# Reading an antibody interface on a Facklamia lactis protein

The starting design is an antibody Fv that sits across a helix and the following loop of a DUF2922 domain-containing protein from Facklamia lactis. All structures and binding effects here come from computation, not measurement.

Target sequence, possibly a single domain: MNPQTVLELQFRDGAGKARKITVKNPSEGLTAPATYEATQAIIGSDLFFSEEGTDLYAEALGARYVTRSKQEIFNAETYQPA

Starting design: VH: QVQLVQSGAEVKKPGSSVKVSCKASGGSVLVQPISWVRQAPGQGLEWMGWIFLLLDMKNYAQKFQGRVIITADESSNTAYMELNSLKSEDTAVYYCAKKEYIYQYLGGGNVEVILSIWGQGTMVTVSS VL: DIVLTQTPLSLPVSLGDQASISCRSSQSHPYSDGSKRLHWYLQKPGQSPKLLIYKASNRESGVPDRFSGSGSGTDFTLKISRVEAEDLGVYFCSQPQRQELITFGAGTKLELK

Backbone model:
Amino acid sequence: MNPQTVLELQFRDGAGKARKITVKNPSEGLTAPATYEATQAIIGSDLFFSEEGTDLYAEALGARYVTRSKQEIFNAETYQPA
Amino acid sequence: QVQLVQSGAEVKKPGSSVKVSCKASGGSVLVQPISWVRQAPGQGLEWMGWIFLLLDMKNYAQKFQGRVIITADESSNTAYMELNSLKSEDTAVYYCAKKEYIYQYLGGGNVEVILSIWGQGTMVTVSS
Amino acid sequence: DIVLTQTPLSLPVSLGDQASISCRSSQSHPYSDGSKRLHWYLQKPGQSPKLLIYKASNRESGVPDRFSGSGSGTDFTLKISRVEAEDLGVYFCSQPQRQELITFGAGTKLELK
């Protein structure tokens, strides 16, 4: 797995606001059924609610891998302008 | 089709430790929370704790705090329960069980926690 | 902490009898949605426990309709309208609580007279 890749589990909270959980160093190839099951376990947990008592994870919206990458265009230590 | 297959019976001396394994098939230990429950001979069920490996979360019943360590390994798809400082009253069958969240039709947010799939049990006998 | 008190602890029956098993919780809630978080398991001799009834009154798939659950608040009941031989064993009620902790009742042994 590219070390810049995370798994995002996306939710709507009990007030309708978008929320997410970011999993670092995720397993490769997680499937829709597997990630859906994980989101349902999170939704059913009695551990995640706001200070007002609203569920932070009420409805699953999706799961995705997110990778950040960089492409260096120049480096001042090695670039020599004509 | 999820199955949980546990390690074999063990005989231990007081003061020692035991580590029981629980291998999952048909599902992933990473995304399926696993609970541990024990049952002394002729007695009821006693919940020990659970693990949700994906989130690196676990919790133990207060009775076992400080003596129980629940872990899981994604690569072997196996959960473990280790109980330290064994006493004769720790003699029991130890079960792993898949913790499932059942949600009601009409909204998804109303989910109940059950133990849907159980391993076959591992007898641990603590005697001199 | 929730304490679940089951009565009776032993229930001798004849086949065909109606059986009634009680589970009383020391606390009536809370889950934020008001749902009834009381479940029933059956453990037949030599077997692992199996889920029978969830959310007080919902039968698990494959459970015969002679099993019914009812109750709310702190008082819950499991009834068997006509006991059959495969119904013998120990019945446990269970209630999850905060931080995903799970409490079991002490069990009710349904056995032949």

Numbering runs sequentially along each chain. Binder residues are marked VH or VL, and unmarked residues belong to the target.

VH Val31, VH Pro33, VH Phe52 and VH Leu55 cover the helix face formed by Ala34, Ala38, Ala41 and Ile42, while VH Lys98 forms a salt bridge with Glu37. In the target loop, VH Trp50 rests on Leu47, VH Met57 on Leu47 and Phe48, and VL Glu100 hydrogen-bonds to Ser45 and the Asp46 backbone. Each variant is built on the best design so far and compared with it.

## The Leu47 loop

What does VH M57V + VH V111Y + VL E100Y do?

Prediction: The modelled interaction is about unchanged, and the starting design stays. VH Val57 and VL Tyr100 lose their predecessors' contacts with the target loop. In CDR-H3, VH Tyr111 lies against Gln40 and makes a backbone hydrogen bond with Gly44, which the valine only packed against. Gains and losses may cancel.

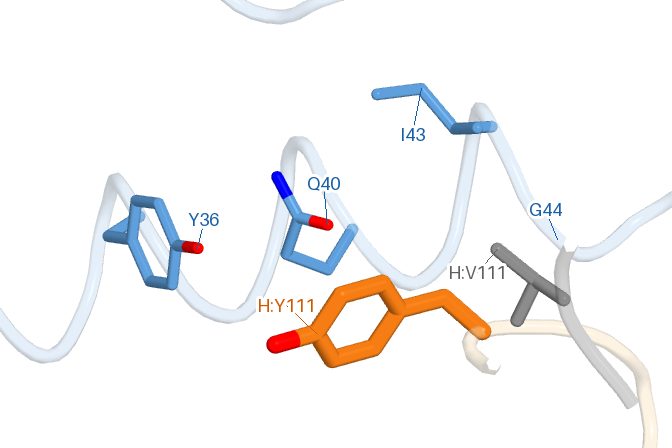
VH V111Y near Gln40 and Gly44, with the old side chain gray, the new one orange and target residues blue. Throughout, dashed lines are the polar contacts of just the one model drawn; the discussion ignores those that don't recur across predictions.

How does VH G109F + VL S32Y + VL E100H compare?

Prediction: It is computed to be roughly neutral and is not kept. The pose shifts, and VL Tyr32 in CDR-L1 grows from a glancing contact with Asp55 to cover Gly14, Asp55 and Ala58. VL His100 exchanges the Ser45 and Asp46 hydrogen bonds for one to the Leu47 backbone, while VH Phe109 finds no stable partner.

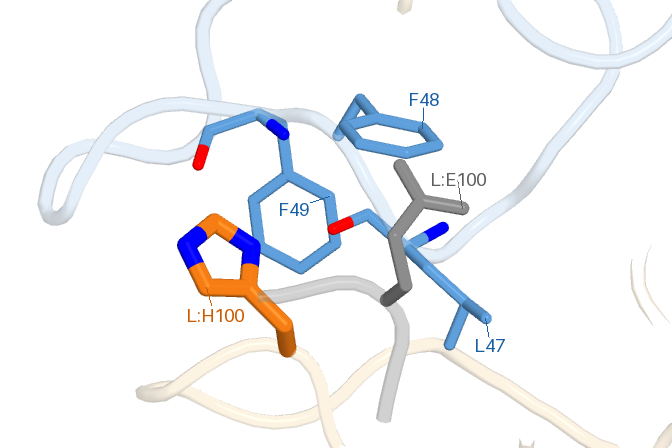
VL E100H beside Leu47, Phe48 and Phe49, with the old binder overlaid on the new pose.

## The helix and its flanks

What follows from VH Y101R + VH V113E + VL E60L?

Prediction: The modelled interaction gets stronger, and all three mutations are carried forward. In CDR-H3, VH Arg101 trades the tyrosine's packing against Gln40, Ala41 and Gly44 for a salt bridge with Glu37. VH Glu113 reaches Gln40 but brings a like charge near Glu37, and VL position 60 has no lasting contact before or after. The charge pair is a plausible cause, though it is not tested alone.

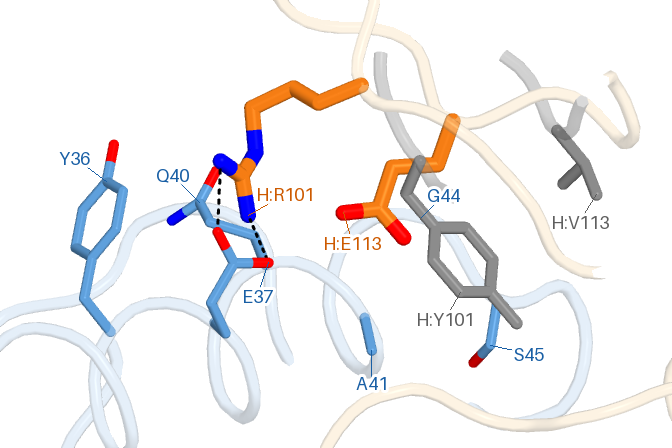
VH Y101R and VH V113E beside Glu37, Gln40, Ala41 and Gly44.

What is the effect of VH L30G + VH F52N + VL R37Y?

Prediction: The combination is computed to be strongly unfavorable, with no reliable pose. It removes the VH Phe52 ring from Ala38, Ala41 and Ile42, and the VL Arg37 charge that pairs with Asp46. VH Leu30 only grazed the target. A small, polar asparagine probably covers the nonpolar helix face poorly, but the causes cannot be separated.

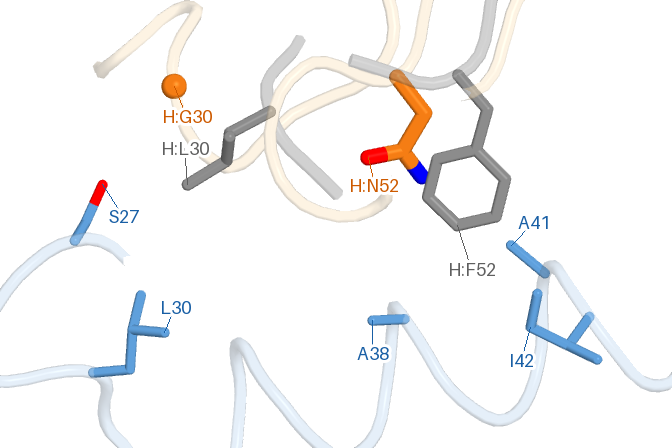
VH F52N and VH L30G with the target's Ser27, Leu30, Ala38, Ala41 and Ile42.

What happens with VH S28L alone?

Prediction: This mutation is computed to be favorable and joins the best design so far. The serine in CDR-H1 had no persistent contact, whereas the leucine just brushes Ala34. It may extend the nonpolar cover of the helix, although so light a touch hardly explains the gain.

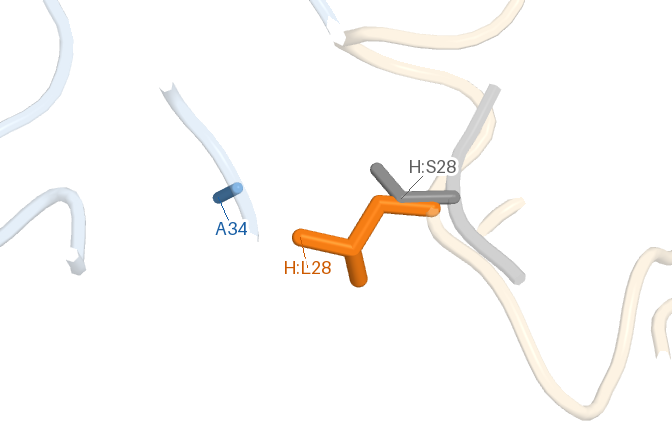
VH S28L next to Ala34.

How does VH P33M + VH F52W + VH L54Y fare?

Prediction: The modelled interaction gets much weaker, and the pose is uncertain. The original residues fit against Ala41 (VH Pro33), the helix face (VH Phe52) and the strand residues Leu7 and Val23 (VH Leu54). Enlarging all three at once may crowd this surface.

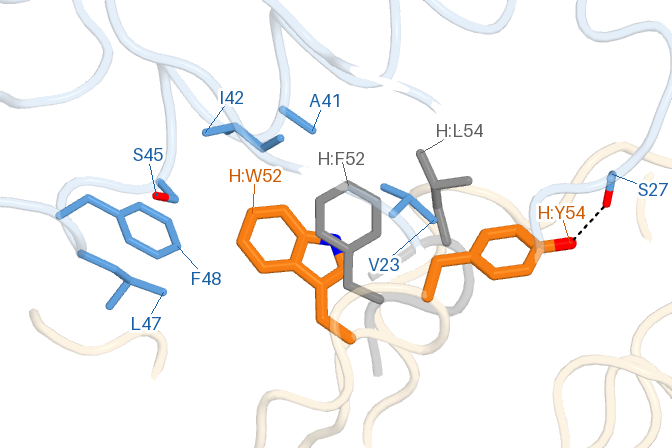
VH F52W and VH L54Y near Val23, Ala41, Ile42 and Phe48.

## CDR-H1 and the light-chain edge

What does VH V31R + VL S32M + VL E100Q bring?

Prediction: It is computed to be highly unfavorable, and no dependable pose emerges. VH Val31 sat on Ala34 and Ala38, which offer a long, charged arginine no side-chain partner. That mismatch is one possible cause, but the variant also alters the VL Glu100 contact with the Ser45–Leu47 stretch and the faint VL Ser32 contact with Phe49.

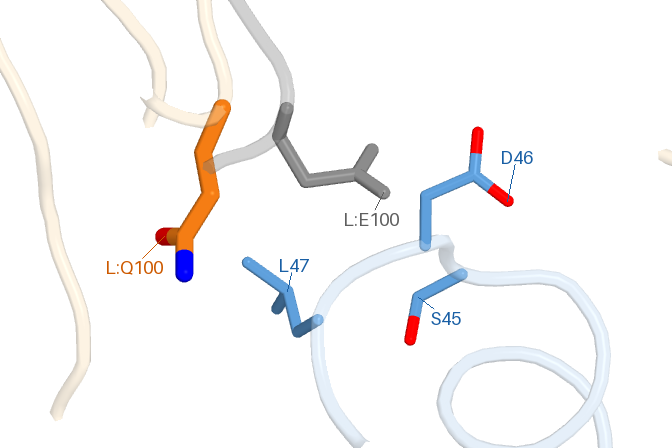
VL E100Q beside Ser45, Asp46 and Leu47, with the variant overlaid on the earlier pose.

What about VH L30K + VH Q104D + VL E100G?

Prediction: The modelled interaction weakens sharply. VH Lys30 gains a hydrogen bond to Ser27, and VH Asp104, like the glutamine, stays clear of the target. VL Gly100 gives up the glutamate's packing and its hydrogen bond to the Asp46 backbone. The VH Arg101 salt bridge and the VH Leu54 contact with Leu7 also disappear, so the losses extend beyond the mutated sites.

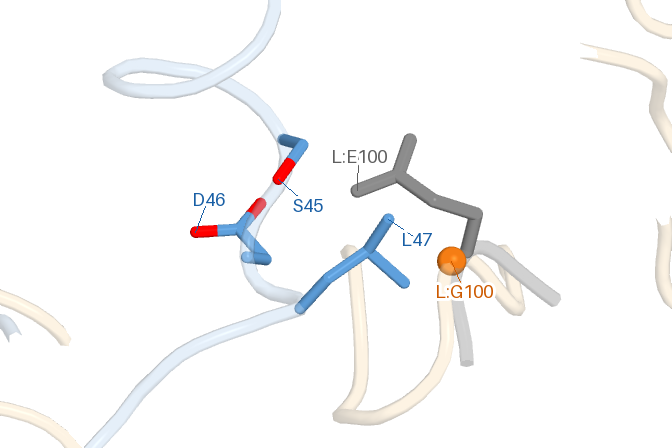
VL E100G beside Ser45, Asp46 and Leu47.

## The helix face and CDR-H3

What does VH F52Y do by itself?

Prediction: Adding this one hydroxyl is computed to be strongly unfavorable. VH Tyr52 hydrogen-bonds to the Ala38 backbone and still meets Ile42, but loses the phenylalanine's packing against Ala38 and Ala41. VH Leu54 also leaves Leu7. The site appears to value a close nonpolar fit above an extra hydrogen bond.

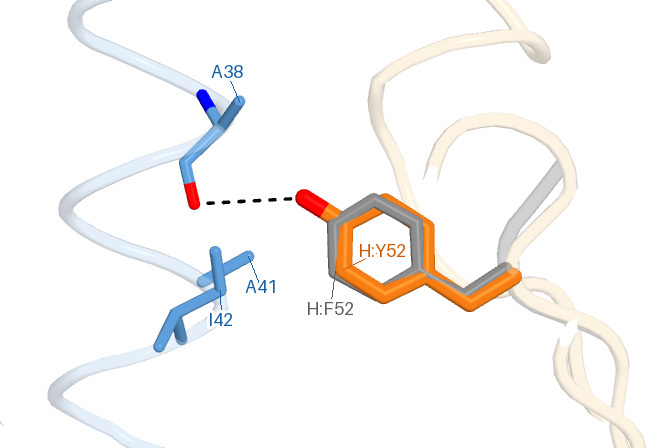
VH F52Y against Ala38, Ala41 and Ile42.

What results from VH L30K + VH G108P + VH E113I?

Prediction: The modelled interaction becomes far weaker, with no trustworthy placement of the binder. VH Glu113 had rested on Gly44, VH Leu30 was peripheral, and VH Gly108 had no regular contact. Proline could restrict the shape of CDR-H3, but the contacts do not settle the cause.

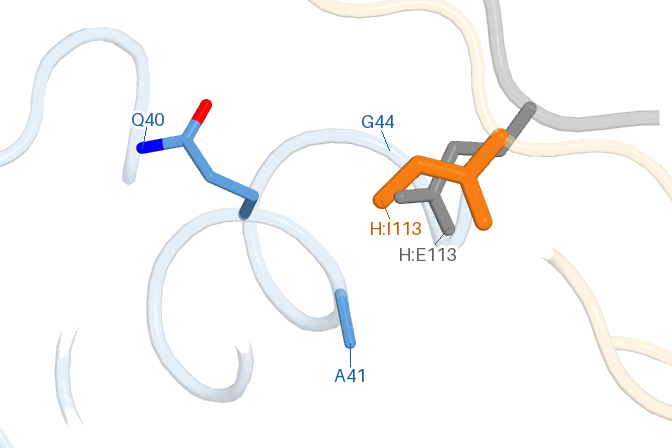
VH E113I near Gln40, Ala41 and Gly44.

How does VH R101E + VL Q99G + VL E100G turn out?

Prediction: The set is computed to be markedly unfavorable. VH Glu101 replaces the salt bridge to Glu37 with a like-charge approach and loses the Gln40 contact. The two CDR-L3 glycines only skim the target loop that VL Glu100 used to grip. Repulsion and lost packing may both contribute.

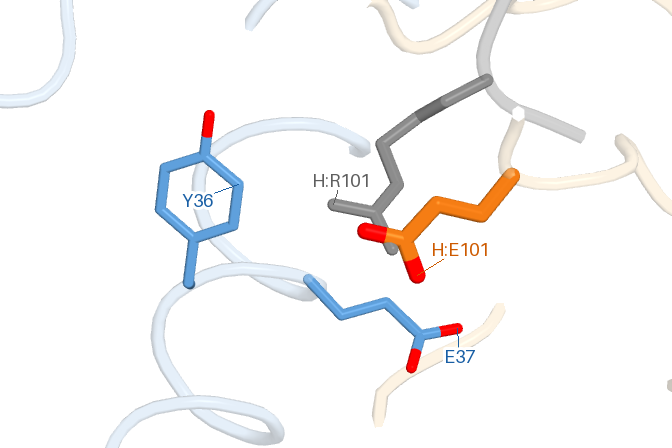
VH R101E near Tyr36 and Glu37, with the old binder overlaid on the new pose.

What is the result of VH F52I + VH K99G + VL Y31N + VL S32G?

Prediction: The modelled interaction gets much weaker, and the pose cannot be trusted. Isoleucine keeps VH position 52 nonpolar, but its branched shape may not reproduce the flat ring's fit on the helix. The other three residues only lightly touched Gly44 or Phe49, though the new glycines could loosen their loops.

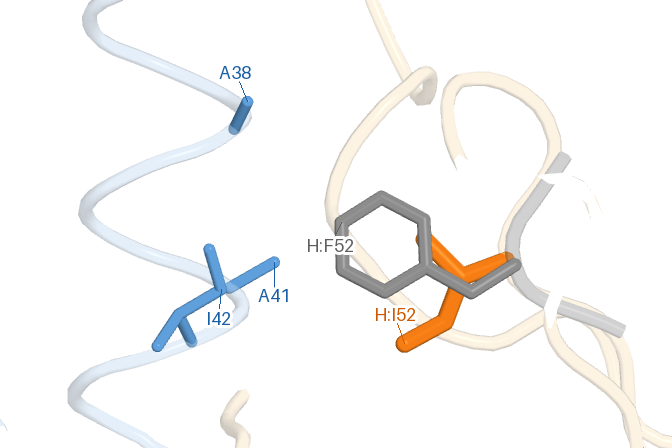
VH F52I at Ala38, Ala41 and Ile42, with the variant overlaid on the earlier pose.

## Around Asp46 and Phe48

What comes of VH F52N + VH E113Q + VL S32T + VL R37T?

Prediction: This variant is computed to be very unfavorable and yields no credible pose. The VH Phe52 ring and the VL Arg37 charge facing Asp46 are again removed together, alongside milder swaps near Gly44 and Phe49. Given the tyrosine result, losing the phenylalanine is a reasonable suspect.

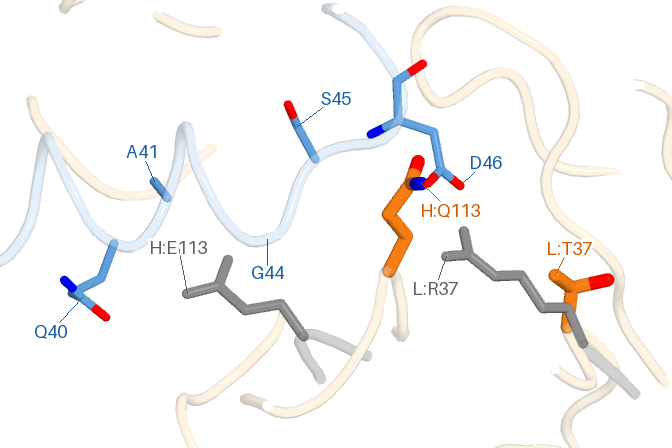
VH E113Q and VL R37T near Gln40, Gly44 and Asp46, with the variant overlaid on the earlier pose.

What changes with VH L28Y + VH L55M + VH V111M + VL R37M?

Prediction: The modelled interaction is greatly weakened. VH Tyr28 sits more fully on Ala34, VH Met55 adds Ile21 to its Ile42 contact, and VH Met111 grazes Gln40 as the valine did. VL Met37 loses the Asp46 salt bridge, the only evident loss. More packing does not guarantee a better prediction.

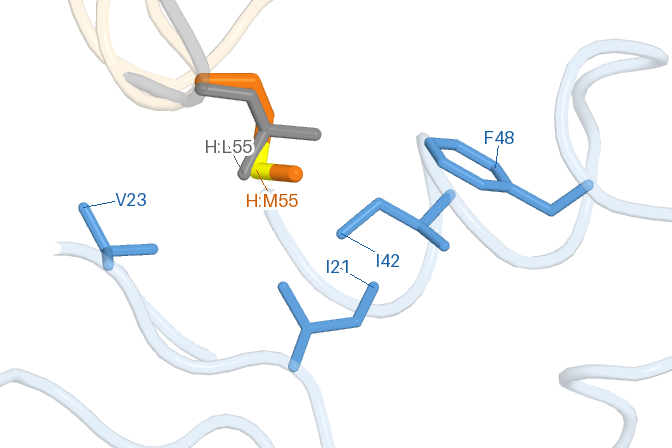
VH L55M among Ile21, Val23, Ile42 and Phe48.

What does VH P33L + VH G107S + VL R37G + VL Q99G do?

Prediction: The combination is computed to be favorable, and all four mutations are kept. The pose shifts. VH Leu33 lies on Leu47 and Phe48, whereas the proline touched Ala41. VH Trp50 gains Phe48 and VH Leu55 gains Ile21. VH Ser107 and VL Gly99 make no lasting contact.

VL Gly37 gives up the Asp46 salt bridge, so that particular pairing is dispensable here, and VH Lys98 takes over from VH Arg101 at Glu37. A fuller hydrophobic cluster may explain the gain, but no single mutation can claim it.

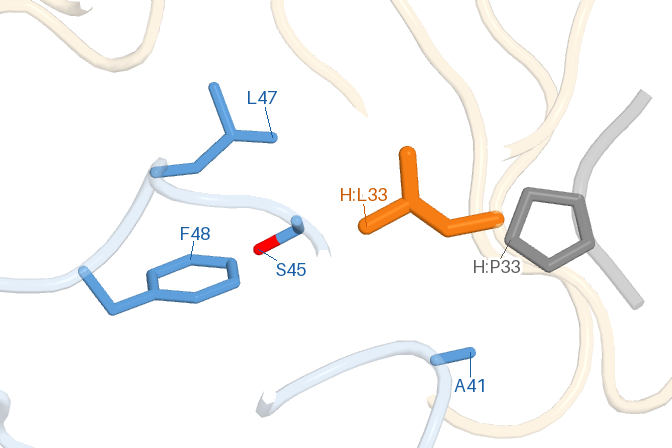
VH P33L with Ala41, Ser45, Leu47 and Phe48.

## What this target wants from a binder

The best design overall carries VH S28L + VH P33L + VH Y101R + VH G107S + VH V113E + VL R37G + VL E60L + VL Q99G. Its modelled interaction is far stronger than that of the starting design, and its interface is predicted with confidence.

Final design: VH: QVQLVQSGAEVKKPGSSVKVSCKASGGLVLVQLISWVRQAPGQGLEWMGWIFLLLDMKNYAQKFQGRVIITADESSNTAYMELNSLKSEDTAVYYCAKKERIYQYLSGGNVEEILSIWGQGTMVTVSS VL: DIVLTQTPLSLPVSLGDQASISCRSSQSHPYSDGSKGLHWYLQKPGQSPKLLIYKASNRLSGVPDRFSGSGSGTDFTLKISRVEAEDLGVYFCSQPQRGELITFGAGTKLELK

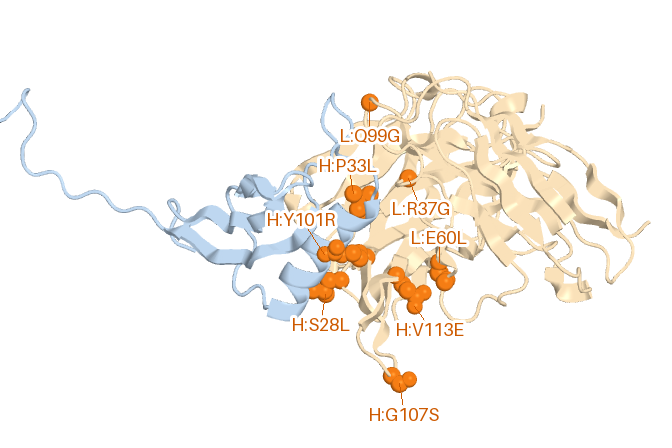
The whole final complex, with the target pale blue, the binder pale orange and side chains that differ from the start as orange spheres.

The predictions favor nonpolar cover on two patches. On the helix, VH Val31 and VH Phe52 cover Ala34, Ala38, Ala41 and Ile42, with VH Leu54 and VH Leu55 reaching Leu7 and Ile21 nearby and leucine preferred to serine at VH position 28. On the loop, VH Leu33, VH Trp50, VH Met57 and VL Ile102 gather around Leu47 and Phe48, while VL Pro30 and VL Tyr31 cover Phe49.

They also favor positive partners for the acidic residues, supplied in the end by VH Lys98 for Glu37 and VH Lys99 for Asp46. VH Arg101 hydrogen-bonds to Gln40 and the Ala58 backbone.

The clearest change to avoid is replacing VH Phe52: every variant that does so is computed to be much worse, although only tyrosine is tested alone. Evidence from combined mutations also cautions against arginine at VH position 31, glutamate at VH position 101 and glycine at VL position 100.